Researcher: An arginine stands on one strand of the target, beside a small hydrophobic patch. The protein is a PaaI family thioesterase from Pseudomonadota, and the binder is an antibody Fv, numbered sequentially along each chain.

The target sequence is: MTPALAQAFLSENFAPWVLALNPTVTEIGERGTTLSIPITPELNRTGGIVSGQAITALADTAMVLACGGHLGAMTPVGTVTLDTQFLRPASGDGLRAVAEVTRAGRSMIFARCTVIAEPRGTPVAMATATFAR

The starting design is: VH: DVQLQESGPSLVKPSQTLSLTCSVTGDDLEYFDPSWIRKFPGNRLEYMGYVSYTGSTNYNPSLKSRISITRDTSKNQYYLDLNSVTTEDTATYYCANKRSEYWGQGTLVTVSA VL: DIVLTQSPATLSVTPGNSVSLSCRASQSVSKLLHWYQQKSHESPRLLIKFASILHSGIPSRFSGSGSGTDFTLSINSVETEDFGMYFCQQQGNLPYTFGGGTKLEIK

Predicted structure:
């Protein structure tokens, strides 16, 4: 699994509003997946900070890609749970979501993600999810 | 937001080790990944390598036996050591983040007898 | 190593005109291609990241396009402060590499 293949899968299989985040797969493999988006005014809520909805969509998308990276092939999965904890206000030039699979069972995949504001490298959110295979 | 500053010697003799420090200022740098890049006379840029927030390193294979990039996160300082330098290592050295988005001012290092 | 070939090596332009600079990779780098400006005695300045994303604080007259192996930096209505060196960098494969640069100069 390569960033190019994952980028193509993302472009072909995700909703247009998710693609409007302008996501780039920078790393993907068995050990984890990194997905980056720019911070733009469209993502901000009152106060000039990135909305929780944008952060959650980024984290969910990154964890879906991490499932494919872990399995070595992009496979449709359905989100069963998604829990996001917002650690601090998100601002900066962009967000980096670092996702990994914590366990892949026969029917369920468990994943986690840290969302990091760039360029400082500040963690702004943590998420966990379960996916049905 | 984040500021990077290189420090170290401006002159190093052949066969010695070139040692530079990058000081990074800012808050909440837990996931900061520093890198080193150099620019030779004649405008050629070379990405030397990085150290990730996990401590993992990646070095340009052309430098692998000579280069070490290390970190002291308690000081927000990151170090470049380049062993056994020659005059061909004369360059301006920059520290930056891994994705080369933010750069220090650069420090010229001349390798000369 | 992935070789990035920038063309032209030098581009002369009258302020107010528009230009395009080319960067070609020896193999695919996906969207993982970045553009920098460097003026004399300054550090490189990021203009465009991931082929087409304008970096924070960069004027909108700069834009980038391309994917895979062929990339373009465009400057609409060149201003006097735009003269200098322009570099591309790929981060699709290790080691990360830079192009040889394009010098943008006043005609």
């Amino acid at each position: 699994m390569t960033p190019a293949l994952a980028q193509a899968f993302l472009s072909e299989n995700f909703a247009p509003w998710v693609l409007a985040l302008n996501p780039t797969v920078t790393e993907i493999g068995e050990r984890g997946t990194t997905l980056s988006i720019p911070i733009t005014p469209e993502l901000n809520r009152t106060g000039g900070i990135v909305s929780g909805q944008a952060i959650t969509a980024l984290a969910d998308t990154a964890m879906v890609l991490a499932c494919g990276g872990h399995l070595g092939a992009m496979t449709p999965v359905g989100t069963v749970t998604l829990d996001t904890q917002f650690l601090r206000p998100a601002s900066g030039d962009g967000l980096r979501a670092v996702a990994e699979v914590t366990r892949a069972g026969r029917s369920m995949i468990f994943a986690r993600c840290t969302v990091i504001a760039e360029p400082r490298g500040t963690p702004v959110a943590m998420a966990t999810a379960t996916f049905a295979r | 937001d984040v500021q990077l500053q290189e420090s170290g010697p401006s002159l190093v003799k052949p066969s010695q080790t070139l040692s530079l420090t990058c000081s990074v200022t800012g808050d909440d740098l837990e996931y900061f990944d520093p890198s080193w890049i150099r620019k030779f006379p004649g405008n050629r840029l070379e990405y030397m390598g990085y150290v990730s927030y996990t401590g993992s390193t990646n070095y340009n294979p052309s430098l692998k036996s000579r280069i070490s990039i290390t970190r002291d996160t308690s000081k927000n300082q990151y170090y470049l050591d380049l062993n056994s330098v020659t005059t061909e290592d004369t360059a301006t050295y920059y520290c930056a983040n891994k994705r080369s988005e933010y750069w220090g001012q650069g420090t010229l290092v001349t390798v000369s007898a | 190593d992935i070789v990035l070939t920038q063309s032209p090596a030098t581009l002369s332009v009258t302020p107010g005109n528009s230009v395009s600079l080319s960067c070609r990779a020896s193999q695919s780098v996906s969207k993982l291609l970045h553009w920098y400006q460097q003026k004399s005695h300054e550090s490189p300045r990021l203009l465009i990241k991931f082929a087409s994303i304008l970096h924070s604080g960069i004027p909108s007259r700069f834009s980038g396009s391309g994917s895979g192996t062929d990339f373009t930096l465009s400057i609409n209505s060149v201003e006097t402060e735009d003269f200098g060196m322009y570099f591309c960098q790929q981060q699709g494969n290790l080691p990360y590499t830079f192009g040889g640069g394009t010098k943008l100069e006043i005609k």

How does it sit?

Modeller: Every structure and effect on binding here is a computed guess, not a measurement. That arginine is target R96. Heavy-chain Y31 makes a backbone hydrogen bond with it and lies against target T114, I116 and P123. Heavy-chain K98 forms a salt bridge with target E27, while the light chain covers the target's first helix and the strand carrying T24 and T26. Each trial is compared with the best design so far, the baseline.

Researcher: What happens with heavy-chain D27E and D33Q?

Modeller: The pair ranks far worse. D27 only grazes target R120 and T122, and D33 grazes target R96. Both side chains lengthen and one loses its charge, leaving no reliable pose. Such faint contacts don't explain so large a drop.

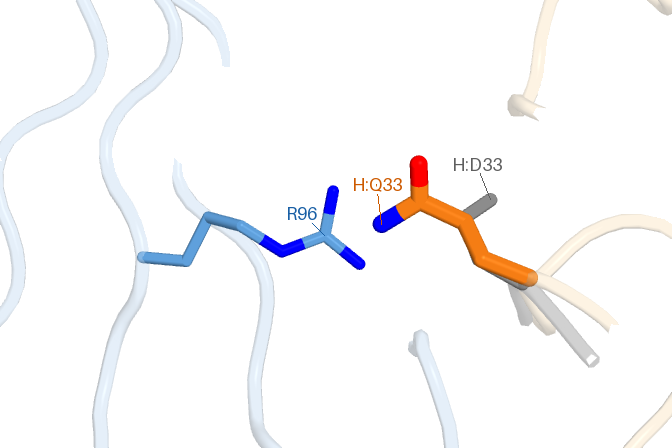
Heavy-chain D33Q by target R96, overlaid on the earlier pose, with the old side chain gray, the new one orange and target residues blue. Each close-up shows one of several predicted models, with close polar atoms joined by dashes; a bond that most other predictions lack is treated as absent in the text.

Researcher: And heavy-chain F32M with light-chain H55N?

Modeller: This also ranks far worse. F32 skims the target's P119–G121 loop, whereas M32 only brushes target R96. N55 loses the histidine's faint touch on target D93. Heavy-chain Y53 gains packing against target V98 and I116, but heavy-chain D28 and L29 let go of target T122 and R120. The phenylalanine may help shape its own loop.

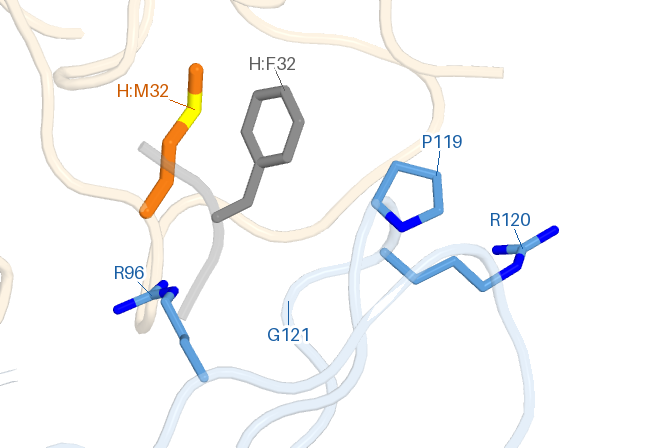
Heavy-chain F32M with target R96, P119, R120 and G121.

Researcher: What about heavy-chain K98N and R99Y?

Modeller: They rank far worse, with no dependable placement. Neutral asparagine cannot replace K98's salt bridge to target E27, a plausible cause. R99 has only glancing contacts, including target T26 and R96, but the tyrosine could contribute too.

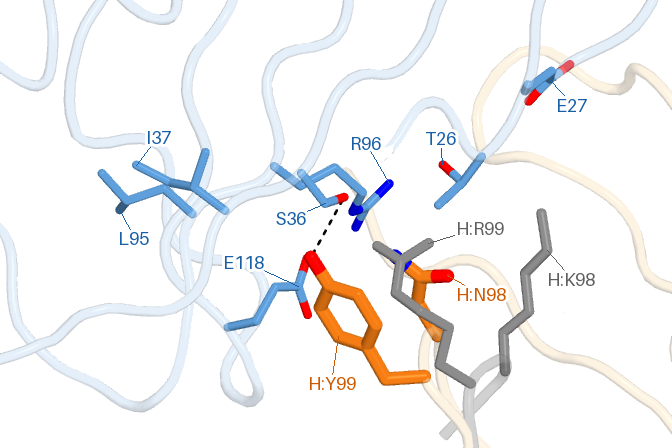
Heavy-chain K98N and R99Y with target T26, E27, R96 and E118.

Researcher: Take heavy-chain F32L, Y53F and K98Y, plus light-chain K31S.

Modeller: That ranks worse, and the pose shifts. F53 settles against target V98, T114 and I116, where the tyrosine made little contact, and L32 stays peripheral. Y98 trades the salt bridge for a hydrogen bond to target T26 and packing against target R96. S31 loses the lysine's contact with target Q7. The losses presumably outweigh the new packing.

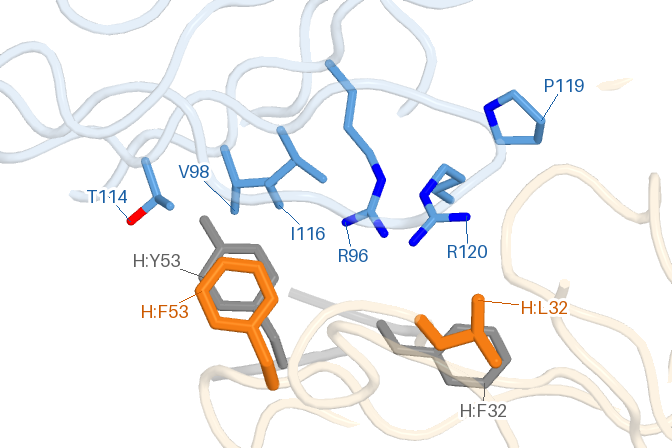
Heavy-chain Y53F and F32L near target R96, V98, T114 and I116, with the old binder overlaid on the new pose.

Researcher: How do heavy-chain D28Y and E30T fare with light-chain L32W and S56Y?

Modeller: Far worse than the baseline. D28 pairs with target R88 and holds target T122, E30 rests on target P123, and L32 fits against target P3 and T26. S56 hardly reaches the target. Three new aromatic side chains may crowd the interface, but the variant's pose is too uncertain to tell.

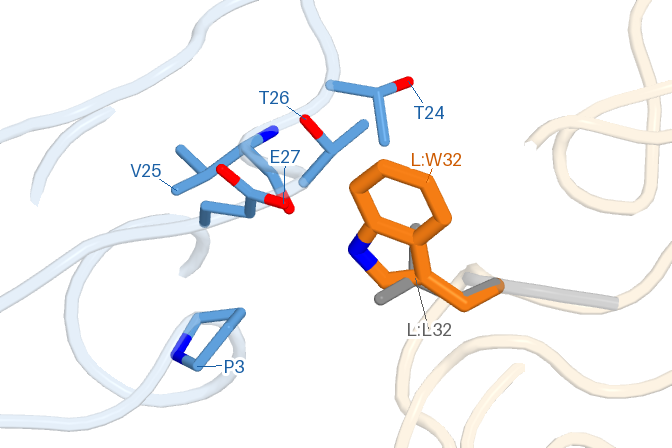
Light-chain L32W near target P3, T24 and T26, overlaid on the earlier pose.

Researcher: Suppose the edits are heavy-chain D33E and Y53T.

Modeller: The design ranks worse. Both residues go from grazing target R96 to engaging it, E33 by a salt bridge and T53 by a hydrogen bond. However, E33 also sits near the like charge of target E27, and threonine offers target V98 no ring. Either could offset the gains.

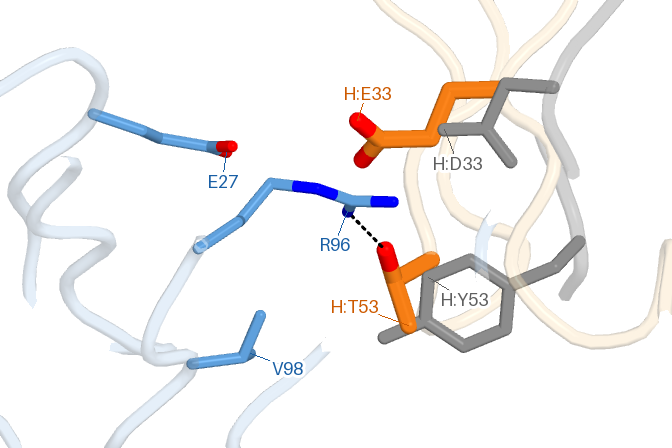
Heavy-chain D33E and Y53T with target E27, R96 and V98.

Researcher: What of heavy-chain D27V, L29T and Y31I, with light-chain S56G?

Modeller: The ranking is far worse, and no clear pose emerges. Isoleucine lacks the broad ring that Y31 spreads over target T114, I116 and P123, and threonine may not keep L29's contact with target R120. D27 and S56 touch only lightly. Losing the ring is a reasonable suspect, though it isn't isolated.

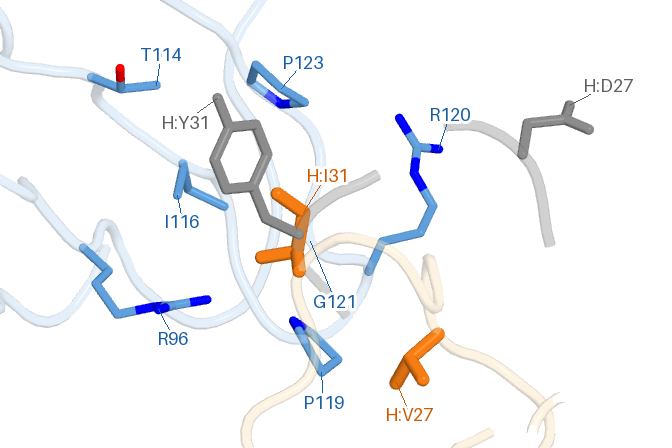
Heavy-chain Y31I and D27V near target T114, I116, R120 and P123, overlaid on the earlier pose.

Researcher: And heavy-chain R99Q with light-chain S30R, F50L and I53L?

Modeller: These rank far worse, again without a trustworthy pose. R99 is marginal, but S30 sits against target A4, F50 covers target T24, T26 and S36, and I53 meets target N22 and P38. A long arginine by the helix and a smaller side chain over the strand could both spoil the fit.

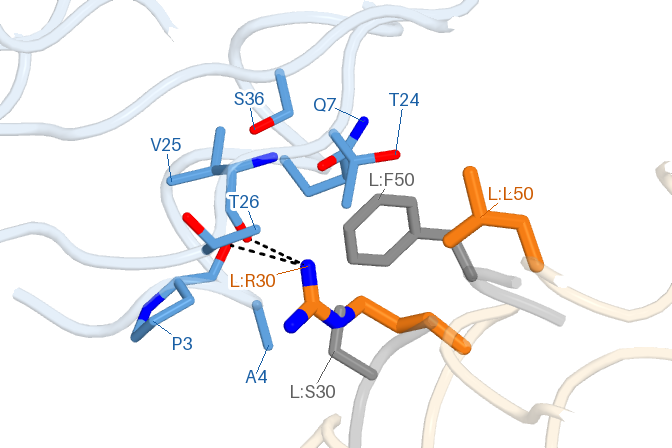
Light-chain S30R and F50L with target A4, T24, T26 and S36.

Researcher: Consider heavy-chain D28S, Y53F and R99E, with light-chain S30N.

Modeller: This ranks better, and all four edits enter the baseline. Position 28 gives up target R88 and T122, and instead hydrogen-bonds to the backbone of target R120 and G121. F53 leans on target V98, which suits a nonpolar ring. N30 reaches target Q7 as well as A4, while E99 only brushes target R96.

Nearby, heavy-chain D27 gains a salt bridge to target R120 and light-chain K31 a hydrogen bond to target N22. Heavy-chain V2, L29 and E30 lose packing, and heavy-chain D33 now lies close to target E27. The new hold on the loop may drive the gain, but no single edit can be credited.

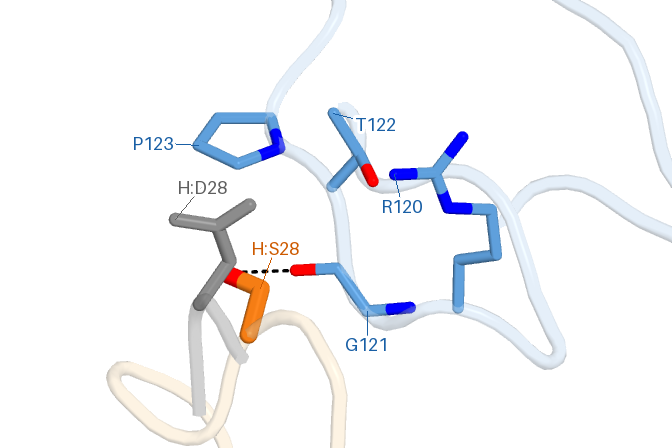
Heavy-chain D28S with target R120, G121, T122 and P123, the old binder overlaid on the new pose.

Researcher: From there, what do heavy-chain K98W and light-chain Y96H do?

Modeller: They rank far worse, with the placement unresolved. Tryptophan adds bulk and removes the charge that pairs with target E27. That seems likelier to matter than replacing Y96, which just skims target T26.

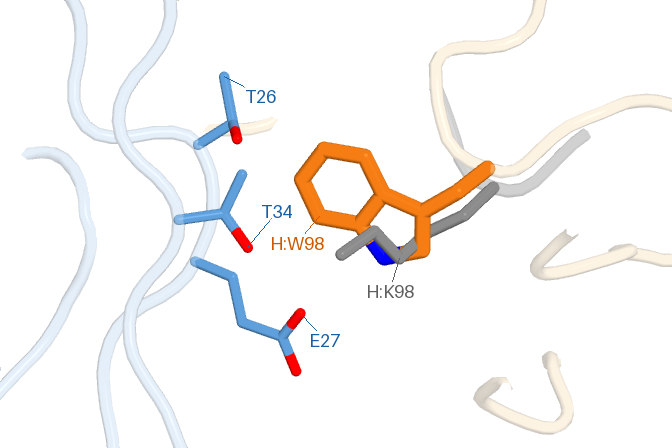
Heavy-chain K98W near target T26, E27 and T34, overlaid on the earlier pose.

Researcher: What about heavy-chain D33E with light-chain S52T?

Modeller: That ranks better, and both edits carry forward. D33 sits unfavorably near target E27, whereas the longer E33 forms a salt bridge with target R96. Light-chain position 52 has no lasting contact either way, so the glutamate is the probable source. Unlike in its earlier trial, it avoids the like charge and has heavy-chain F53 alongside.

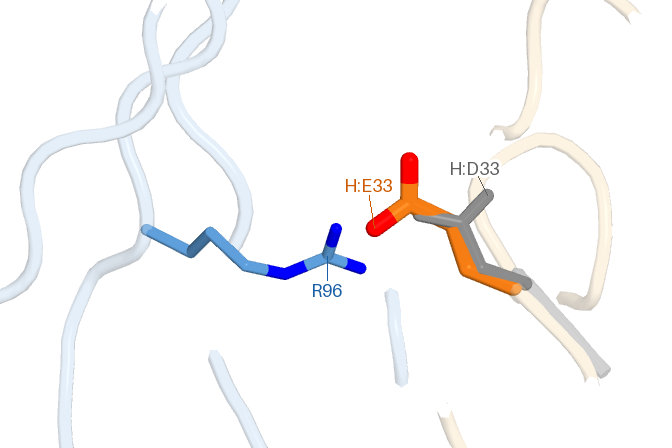
Heavy-chain D33E with target R96.

Researcher: How about heavy-chain Y50R and S56E?

Modeller: Together they rank worse. E56 turns the serine's hydrogen bond with target R31 into a salt bridge. But Y50 in the baseline hydrogen-bonds to target E27, and R50 scarcely reaches it despite its opposite charge. Heavy-chain K98 also loses a hydrogen bond to the backbone of target T26. Geometry appears to count as much as charge here.

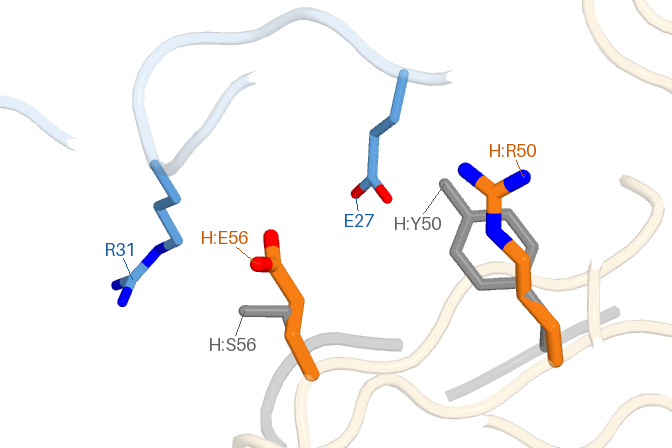
Heavy-chain S56E and Y50R with target E27 and R31.

Researcher: And heavy-chain Y50W with light-chain L32K?

Modeller: The result ranks far worse and has no settled pose. Tryptophan lacks the hydroxyl that Y50 offers target E27, and lysine puts a charge where leucine nestles against target P3 and T24. Either might be costly.

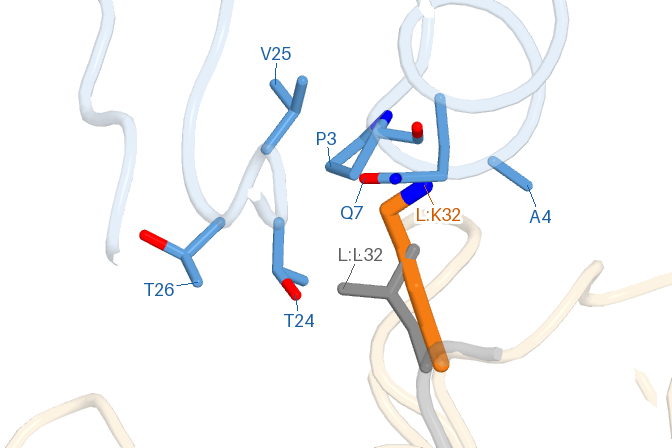
Light-chain L32K near target P3, T24 and T26, overlaid on the earlier pose.

Researcher: What comes of heavy-chain K98N with light-chain S28Y?

Modeller: A far worse ranking, and no credible pose. S28 merely grazes target A4, while K98 holds both the charge of target E27 and the backbone of target T26. Asparagine is shorter and neutral, so the lost lysine is again the likelier cause.

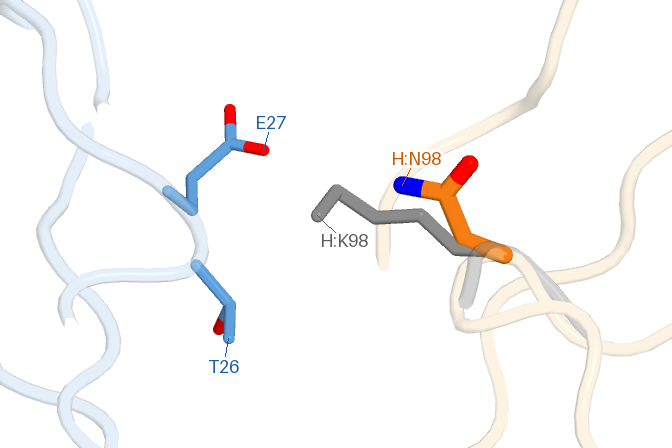
Heavy-chain K98N by target T26 and E27, overlaid on the earlier pose.

Researcher: Take heavy-chain Y31N and K98T, with light-chain V29K and N30S.

Modeller: This set ranks far worse, and its position is uncertain. It removes both the ring over target V98, T114, I116 and P123 and the lysine at target E27. N30's contact with target Q7 may go too, while V29 hardly touches target A4. The blame can't be divided.

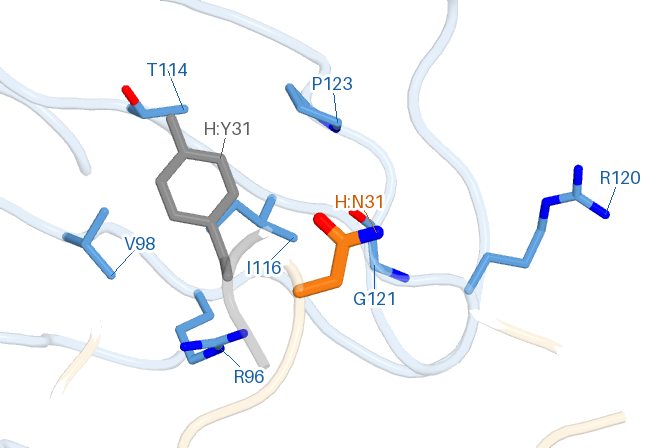
Heavy-chain Y31N near target R96, V98, T114, I116 and P123, overlaid on the earlier pose.

Researcher: And heavy-chain Y31F with Y50D?

Modeller: They rank worse. F31 keeps the backbone hydrogen bond with target R96 and most of the packing, but loses target V98. D50 exchanges the hydrogen bond to target E27 for a salt bridge with target R31, and heavy-chain K98 again slips off the backbone of target T26. Keeping a ring at 31 may be why the pose survives.

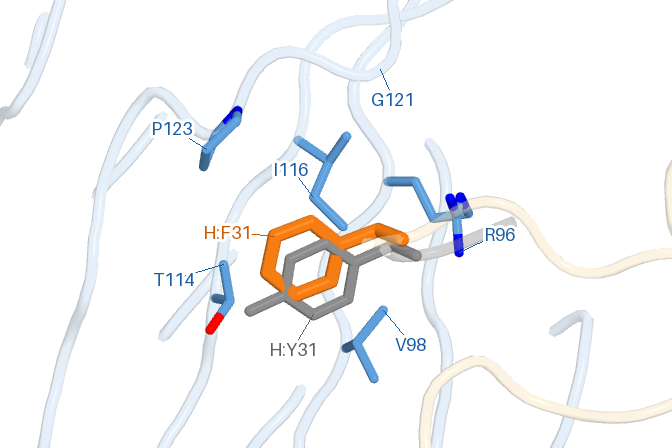
Heavy-chain Y31F with target R96, V98, T114, I116 and P123.

Researcher: Which design comes out on top?

Modeller: The one carrying heavy-chain D28S, D33E, Y53F and R99E, with light-chain S30N and S52T. It ranks far better than the start, and its interface is predicted with confidence.

Its sequence is: VH: DVQLQESGPSLVKPSQTLSLTCSVTGDSLEYFEPSWIRKFPGNRLEYMGYVSFTGSTNYNPSLKSRISITRDTSKNQYYLDLNSVTTEDTATYYCANKESEYWGQGTLVTVSA VL: DIVLTQSPATLSVTPGNSVSLSCRASQSVNKLLHWYQQKSHESPRLLIKFATILHSGIPSRFSGSGSGTDFTLSINSVETEDFGMYFCQQQGNLPYTFGGGTKLEIK

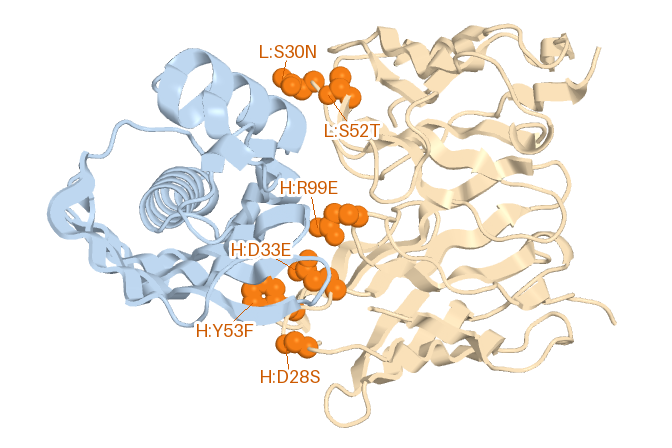
The final complex, with the target pale blue, the binder pale orange and side chains that differ from the start as orange spheres.

Researcher: So what does this target want from a binder?

Modeller: The predictions favor heavy-chain lysine 98 and tyrosine 50 at target E27, and heavy-chain glutamate 33 reaching target R96. They favor aromatic rings at heavy-chain 31 and 53 over the patch around target V98 and I116. At the target's R120–G121 loop, they favor an acid at heavy-chain 27 with a small serine at 28.

On the light chain, the preferred pattern is polar N30 and K31 near target Q7, with hydrophobic L32 and F50 over target P3, T24 and T26.

The modelled results argue against replacing heavy-chain K98 or Y50, removing the ring at heavy-chain 31, putting bulk or charge at light-chain 32, or leaving an acid beside target E27. Since edits always come in groups, each of these preferences is an inference.